The target is an ArsR family transcriptional regulator from Thermoprotei.

Target sequence: MVLKISKSNILKIILDELEEAGGAMRDKDLFEILRRDIPDLSMKEFIRYLLILEFNGCIDVSTIGENLRAVNLIKKCQEKEESSSEEES

Starting nanobody, numbered sequentially along the chain: QVQLQESGGGLVQPGGSLRLSCAASGRTDGIIFMSWFRQAPGKEREFVAVAFVAHPAQFYADSVQGRFTVSRDDAKNTVYLQMNSLKPEDTAVYYCAIIVRRSTGEQEKYWGQGTQVTVSS

The two are predicted to dock like this:
Amino acid sequence: MVLKISKSNILKIILDELEEAGGAMRDKDLFEILRRDIPDLSMKEFIRYLLILEFNGCIDVSTIGENLRAVNLIKKCQEKEESSSEEES
Amino acid sequence: QVQLQESGGGLVQPGGSLRLSCAASGRTDGIIFMSWFRQAPGKEREFVAVAFVAHPAQFYADSVQGRFTVSRDDAKNTVYLQMNSLKPEDTAVYYCAIIVRRSTGEQEKYWGQGTQVTVSS
Repeated sequence: MVLKISKSNILKIILDELEEAGGAMRDKDLFEILRRDIPDLSMKEFIRYLLILEFNGCIDVSTIGENLRAVNLIKKCQEKEESSSEEES
Repeated sequence: QVQLQESGGGLVQPGGSLRLSCAASGRTDGIIFMSWFRQAPGKEREFVAVAFVAHPAQFYADSVQGRFTVSRDDAKNTVYLQMNSLKPEDTAVYYCAIIVRRSTGEQEKYWGQGTQVTVSS
């Protein structure tokens, strides 16, 4: 049974997977891992989620070489999250 | 402007080991990752390994997985490639490459001049 997963939950899953992988993953590998939990995830949706995270400064998508792209977690996004928590306090 | 200087290449017998180094100098703030590529005569340049500055993540080409290890010294802006169990098919010019993100958000790619590795009996 596949559970319906919200947009914000999917973004968190992506960030968590990147952190567990040591801070970066190949885009292809990240997609395959997410599909294990979200079998209905399309490549279009995946790209859209990456664009959202990149626009918000949470990840960097870089071409390392031919046919090799990396999704790289940015410490600045994690620091922004902590800074927002500090502002509340 | 960034300058990359590779070193450590040479001639080695099959099964042997070499350690390559690549030092980055100049405007090195904002390096995202440091990587190794190689090019055999008459062939296209191919990816070998990459290390990230902000994370411990590392990727390897399938052909070198388990034999090569990439590492970095942050204080020196230097990346290393430890090459063990070398095979004749590893013979190539090895290049260092980096990506730098500038304060404008633009990414700039820089290449070293290369260092020759020859594996021959």

All structures and binding effects here are computed rather than measured, and may be mistaken.

Does K109Y, in the nanobody's CDR3, make it a better or a worse binder?

Prediction: Neither; it stays comparable. K109 hydrogen-bonds to the backbone of target I64, while the tyrosine bonds to the backbone of neighbouring T63 and rests against that residue. The exchange appears to be an even one. The starting design remains the template, the best design so far, on which the next round builds.

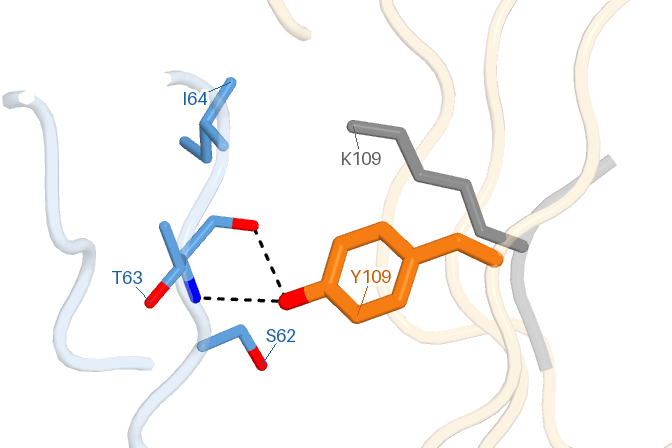
K109Y beside target S62, T63 and I64, with the old side chain gray, the new one orange and target residues blue. The close-ups each come from a single predicted structure, whose polar contacts are dashed; some don't hold up in repeat predictions, and the text doesn't count them.

Is the interaction with the target likely to be reinforced by P56H and A57V in CDR2?

Prediction: Yes, likely reinforced. H56 only grazes target G22, where the proline sat snugly. V57 keeps the alanine's contacts with target G22 and A24 but loses its backbone hydrogen bond to G22. Elsewhere, binder H55 gains contact with G22, and binder Q107 loses a hydrogen bond to target D60. The loop may fit these small target residues better, though neither mutation can be credited alone. Both enter the template.

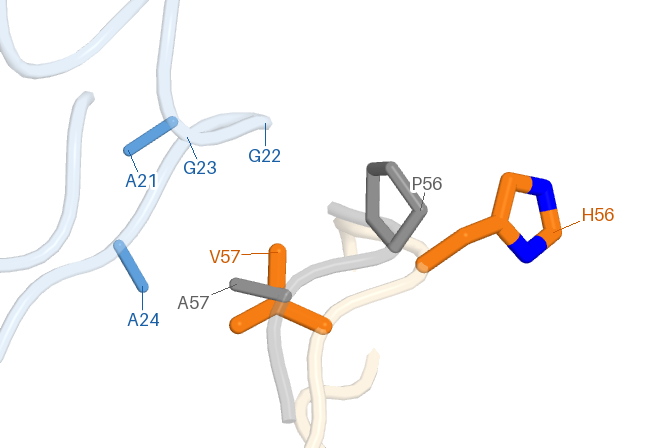
P56H and A57V beside target A21, G22, G23 and A24.

Would I32K in CDR1, together with H55N in CDR2, tighten or loosen the grip on the target?

Prediction: Loosen it, greatly. In the template, I32 brushes target D60, S62 and N72. Binder H55 lies against target G22, G23 and L73, hydrogen-bonding to N72 and to the backbones of G23 and L73. The variant cannot be placed reliably on the target, so its contacts are unknown. Both mutations are dropped.

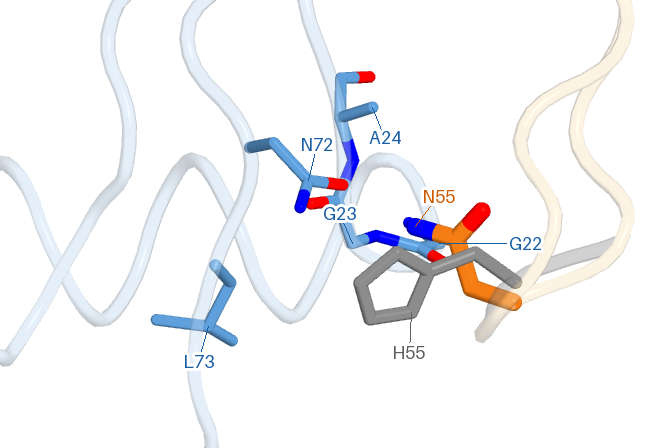
H55N overlaid on the earlier design's pose, with target G22, G23, N72 and L73.

What is the net effect on binding when the template takes V57L in CDR2?

Prediction: A large net loss. V57 sits against target G22 and A24, and no dependable complex emerges with leucine. Since both side chains are hydrophobic, shape is the likelier issue: the longer leucine may not fit so near the target's backbone. Valine stays.

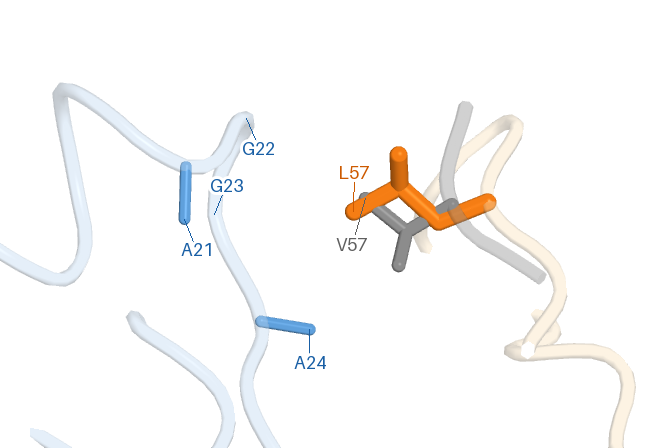
V57L beside target G22, G23 and A24.

Do F52W and F59L, both in CDR2, make this a better or a worse binder?

Prediction: A far worse binder. F52 covers target A24, A70 and N72, while F59 lies across target A24, M25, R26 and I64. The variant's position is uncertain. Tryptophan may crowd its site, or leucine may cover too little of the surface beneath F59, but the pair cannot be disentangled. The template is unchanged.

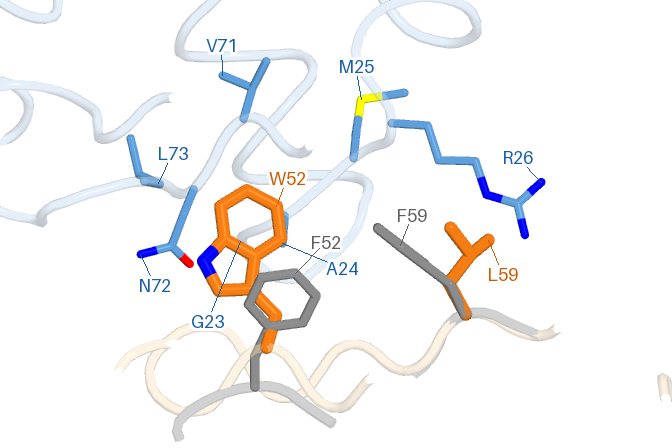
F52W and F59L overlaid on the earlier design's pose, with target A24, M25, R26 and N72.

Are F52L and F59I likely to reinforce the interaction?

Prediction: No, likely undermined, and severely. Both CDR2 rings over the patch around target A24 become smaller aliphatic groups, and no trustworthy binding arrangement results. Hydrophobic character alone seems insufficient, and at least one of these positions may need a broad, flat ring. Both phenylalanines stay.

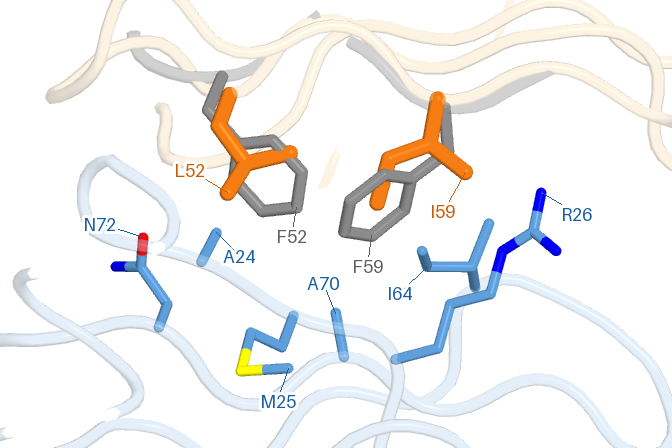
F52L and F59I overlaid on the earlier design's pose, with target A24, R26, I64, A70 and N72.

Would F33H in CDR1, combined with H55N in CDR2, tighten or loosen the grip?

Prediction: Loosen it, by a wide margin. F33 rests on target S62 and I64, and H55 links the target's G22–G23 loop with N72 and L73. The new contacts cannot be read with confidence. A more polar ring beside I64 and a shorter side chain at binder position 55 could each contribute. Neither is kept.

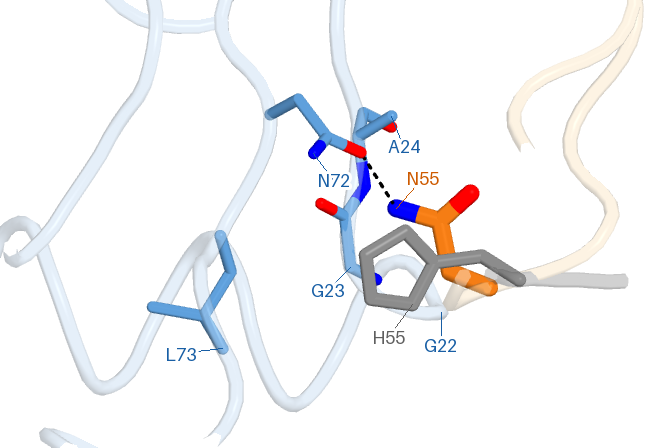
H55N beside target G22, G23, A24, N72 and L73.

What is the net effect on binding of F33Y in CDR1 with R101Q in CDR3?

Prediction: A large net loss. Tyrosine adds a hydroxyl to the ring that meets target S62 and I64, while glutamine removes the charge behind R101's salt bridge to target D60. Either could be costly, and the modelled complex is too uncertain to say which. The template stands.

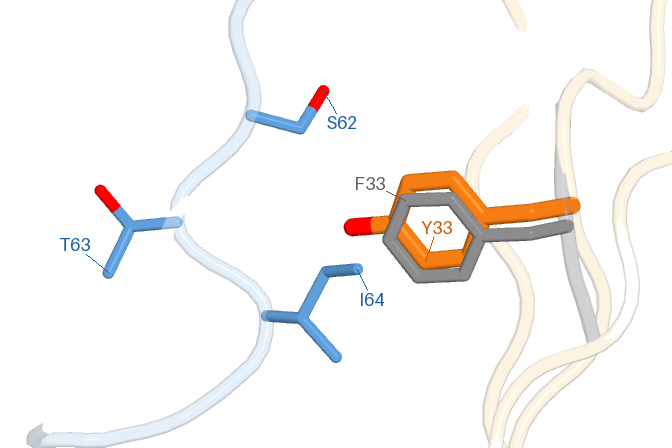
F33Y beside target S62, T63 and I64.

Does H55N on its own make a better or a worse binder?

Prediction: A worse binder. Asparagine still touches target G22 but gives up the histidine's packing and backbone hydrogen bonds at target G23 and L73, along with the bond to N72. It is polar too, yet apparently cannot span the site as the ring does. The setback is milder than when I32K or F33H accompanies it, suggesting that those mutations add costs of their own. H55 stays.

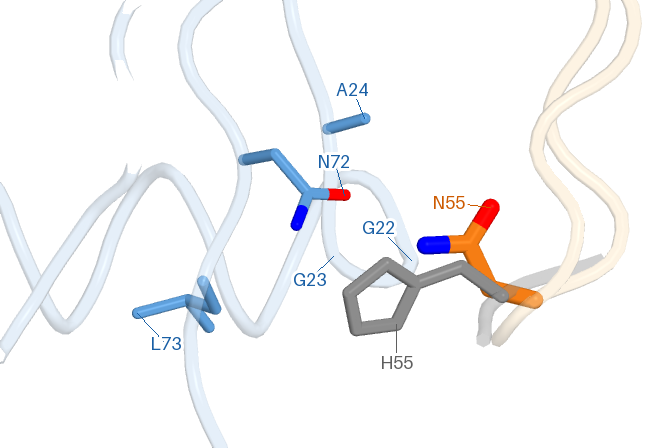
H55N with target G22, G23, N72 and L73.

Is the interaction likely to be reinforced by V50P and F59H in CDR2?

Prediction: No, likely undermined to a large degree. V50 and F59 both touch target I64, and F59 also covers target A24 through R26. No reliable placement is found for the variant. Proline might distort the binder's backbone, and histidine might be too polar for this largely hydrophobic patch. Both are set aside.

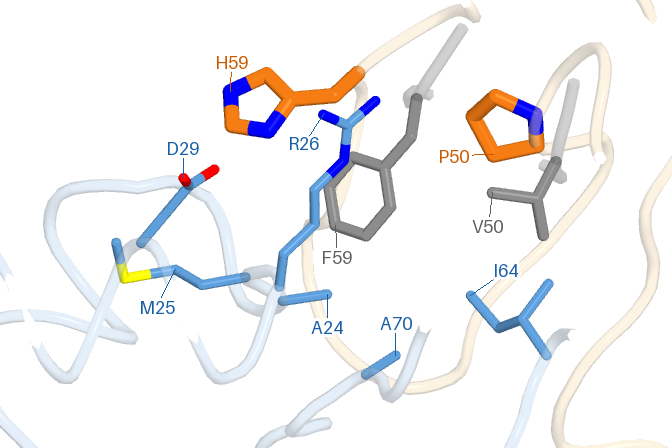
V50P and F59H overlaid on the earlier design's pose, with target A24, M25, R26 and I64.

Would Q58K in CDR2 and I99R in CDR3 tighten or loosen the grip?

Prediction: Tighten it. Binder position 58 makes no lasting target contact with either residue. I99 only skims target T63, whereas R99 hydrogen-bonds to target S62. Binder I32, F52 and H55 gain packing against target D60, I64 and A24, respectively. In exchange, binder F37 leaves target I64, F52 leaves target A70, and H55 loses its bond to the target's L73 backbone. Arginine's reach and polar tip plausibly suit this polar stretch of strand, although its effect is not isolated. Both mutations join the template.

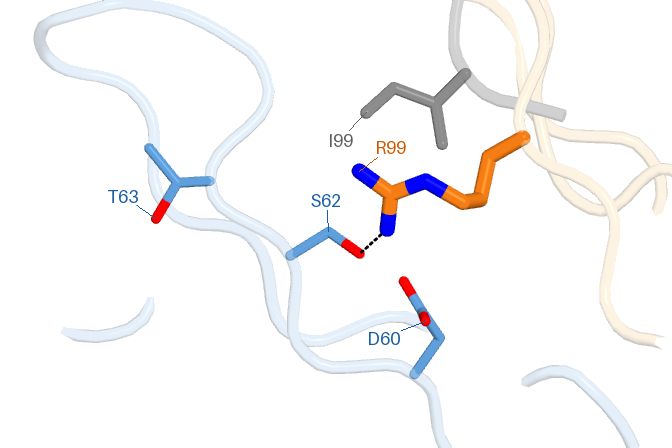
I99R beside target D60, S62 and T63.

What is the net effect on binding when this template takes F33H alone?

Prediction: A large net loss. The CDR1 histidine hydrogen-bonds to target S62 but loses the phenylalanine's packing on S62 and I64. Binder F52 also leaves I64, and binder Q107 loses a hydrogen bond it makes to target D60 in this template. A new salt bridge from binder R99 to D60 and contact between binder F59 and target A70 do not compensate. Hydrophobic cover over I64 seems worth more than the added polar contacts. F33 stays.

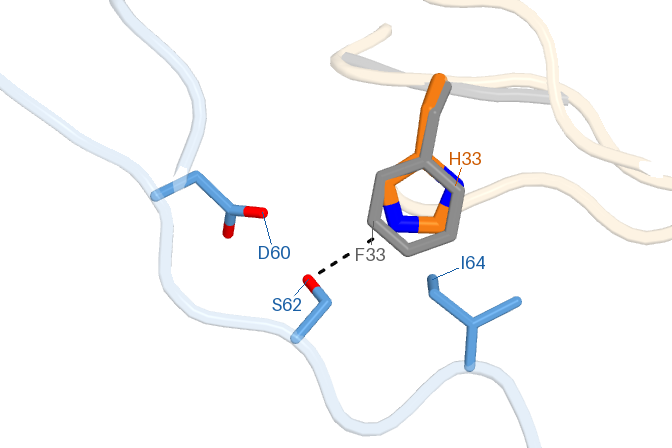
F33H beside target D60, S62 and I64.

Do F33N in CDR1 and R101I in CDR3 turn this into a better or a worse binder?

Prediction: A much worse binder. Asparagine removes the ring lying on target S62 and I64, and an isoleucine side chain cannot replace R101's current hydrogen bond to the backbone of target E54. The variant has no credible docked position. The result fits a need for F33, though R101I may share the blame. Neither is carried forward.

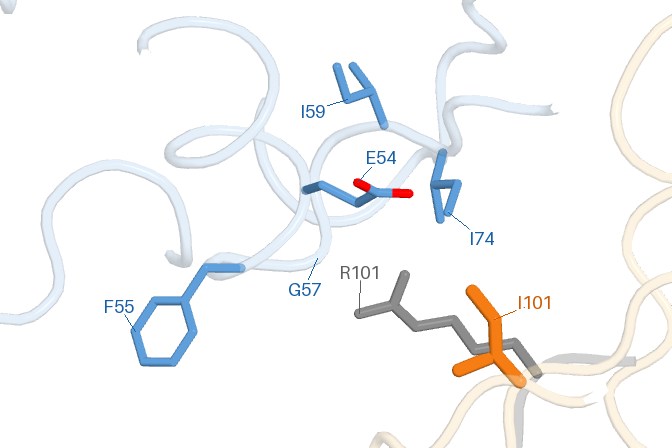
R101I beside target E54, F55, G57 and I74.

Is H55T in CDR2 likely to reinforce the interaction?

Prediction: No, likely undermined, and heavily. H55 now lies along target G22, G23 and A24, hydrogen-bonding to the G23 backbone and to N72. Threonine's contacts cannot be established, but like asparagine it may be too short to bridge these partners. The template keeps histidine.

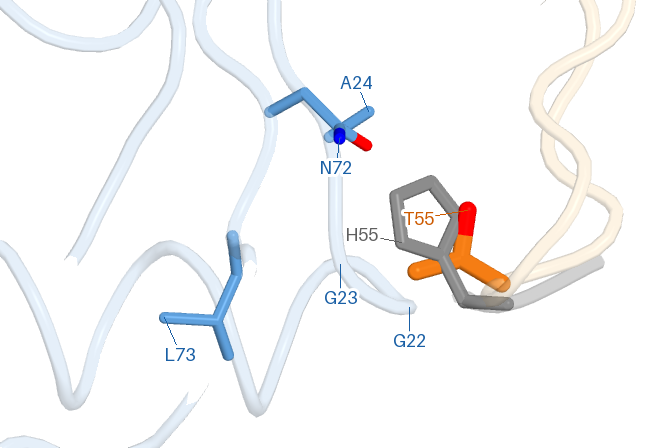
H55T beside target G22, G23, A24 and N72.

Would I32S in CDR1 with Q107K in CDR3 tighten or loosen the grip?

Prediction: Loosen it. I32 rests against target D60 and I74, while the smaller serine merely brushes target N72. Binder position 107 trades a hydrogen bond to D60 for a salt bridge with target E54 and a bond to the backbone of V61. The lost packing may outweigh these attractive-looking contacts, but the mutations are not tested separately. Both are dropped.

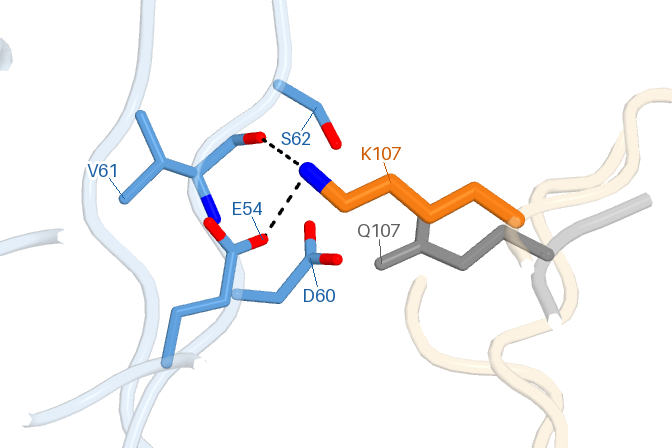
Q107K beside target E54, D60, V61 and S62.

What is the net effect on binding of T104P in CDR3?

Prediction: A large net gain. T104 has no persistent contact with the target, whereas proline settles against target F55 and G57. Its nonpolar ring plausibly suits that surface and may also steady the loop. Binder I32 gains contact with target N72, and binder F37 returns to target I64. Binder R99 moves its hydrogen bond from target S62 to the T63 backbone, while binder F52 and F59 lose contact with target I64 and A24, respectively. The template takes T104P.

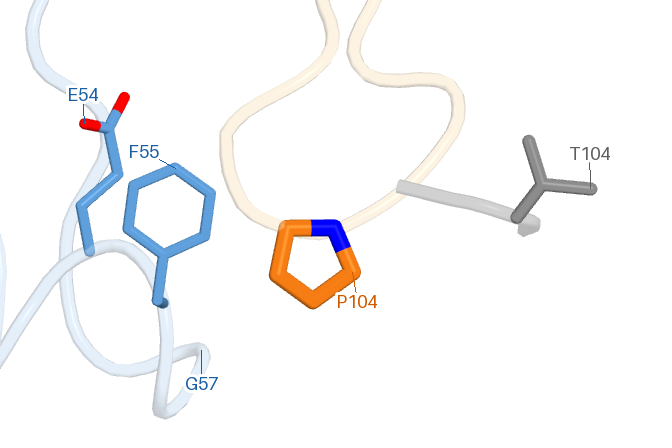
T104P with target E54, F55 and G57, the old binder overlaid on the new pose.

Do H55N and V57A in CDR2 make this a better or a worse binder?

Prediction: A worse binder. N55 keeps contact with target G22 and G23, including the backbone hydrogen bond, but loses A24 and the bond to N72. A57 touches target A24 but no longer G22. Binder F52 and F59 regain target A70 and A24, respectively, while binder I32 loses N72. The smaller side chains seem to fill this site less well, though H55N is already unfavourable alone and the share of V57A is unclear. Neither is adopted.

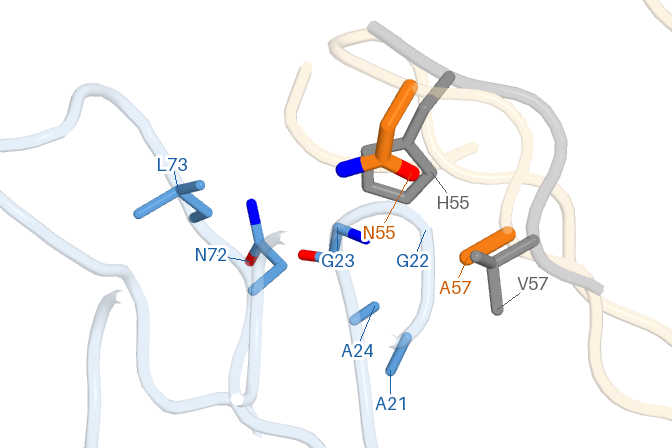
H55N and V57A beside target G22, G23, A24 and N72.

Which design comes out best overall? It is the template carrying P56H, A57V, Q58K, I99R and T104P, which has a confidently modelled interface and is predicted to bind far better than the starting nanobody.

Its sequence: QVQLQESGGGLVQPGGSLRLSCAASGRTDGIIFMSWFRQAPGKEREFVAVAFVAHHVKFYADSVQGRFTVSRDDAKNTVYLQMNSLKPEDTAVYYCAIRVRRSPGEQEKYWGQGTQVTVSS

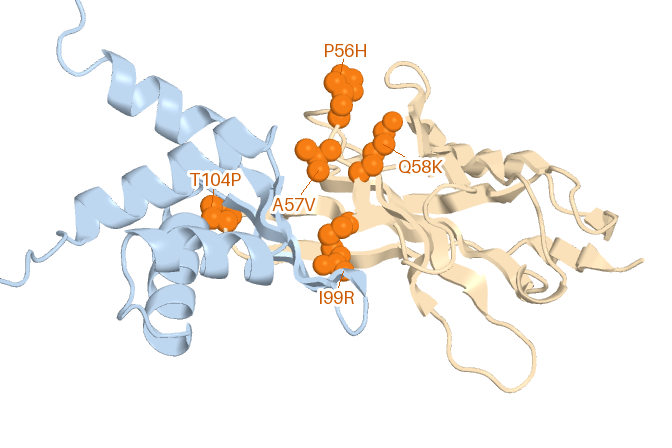
The whole final complex, with the target pale blue, the binder pale orange and side chains that differ from the start as orange spheres.

What does this target want from a binder? The predictions favor hydrophobic cover over target I64, supplied by binder F33, F37, F47 and V50, with the clearest evidence for phenylalanine at 33. Around target G22 to R26, they favor a closely fitted CDR2: histidine at 55 to bridge target G23 and N72, compact valine at 57, and phenylalanines at 52 and 59, although those two are only changed in paired mutations.

In CDR3, they favor proline at 104 against target F55 and G57, the clearest gain from a single mutation. Long polar side chains appear to suit the target's D60–T63 strand, where binder R99 and Q107 form hydrogen bonds and R101 makes a salt bridge, with I32 of CDR1 packed alongside. The predictions argue against leucine at binder position 57, shorter polar residues at 55, and trading hydrophobic packing for an extra hydrogen bond or salt bridge.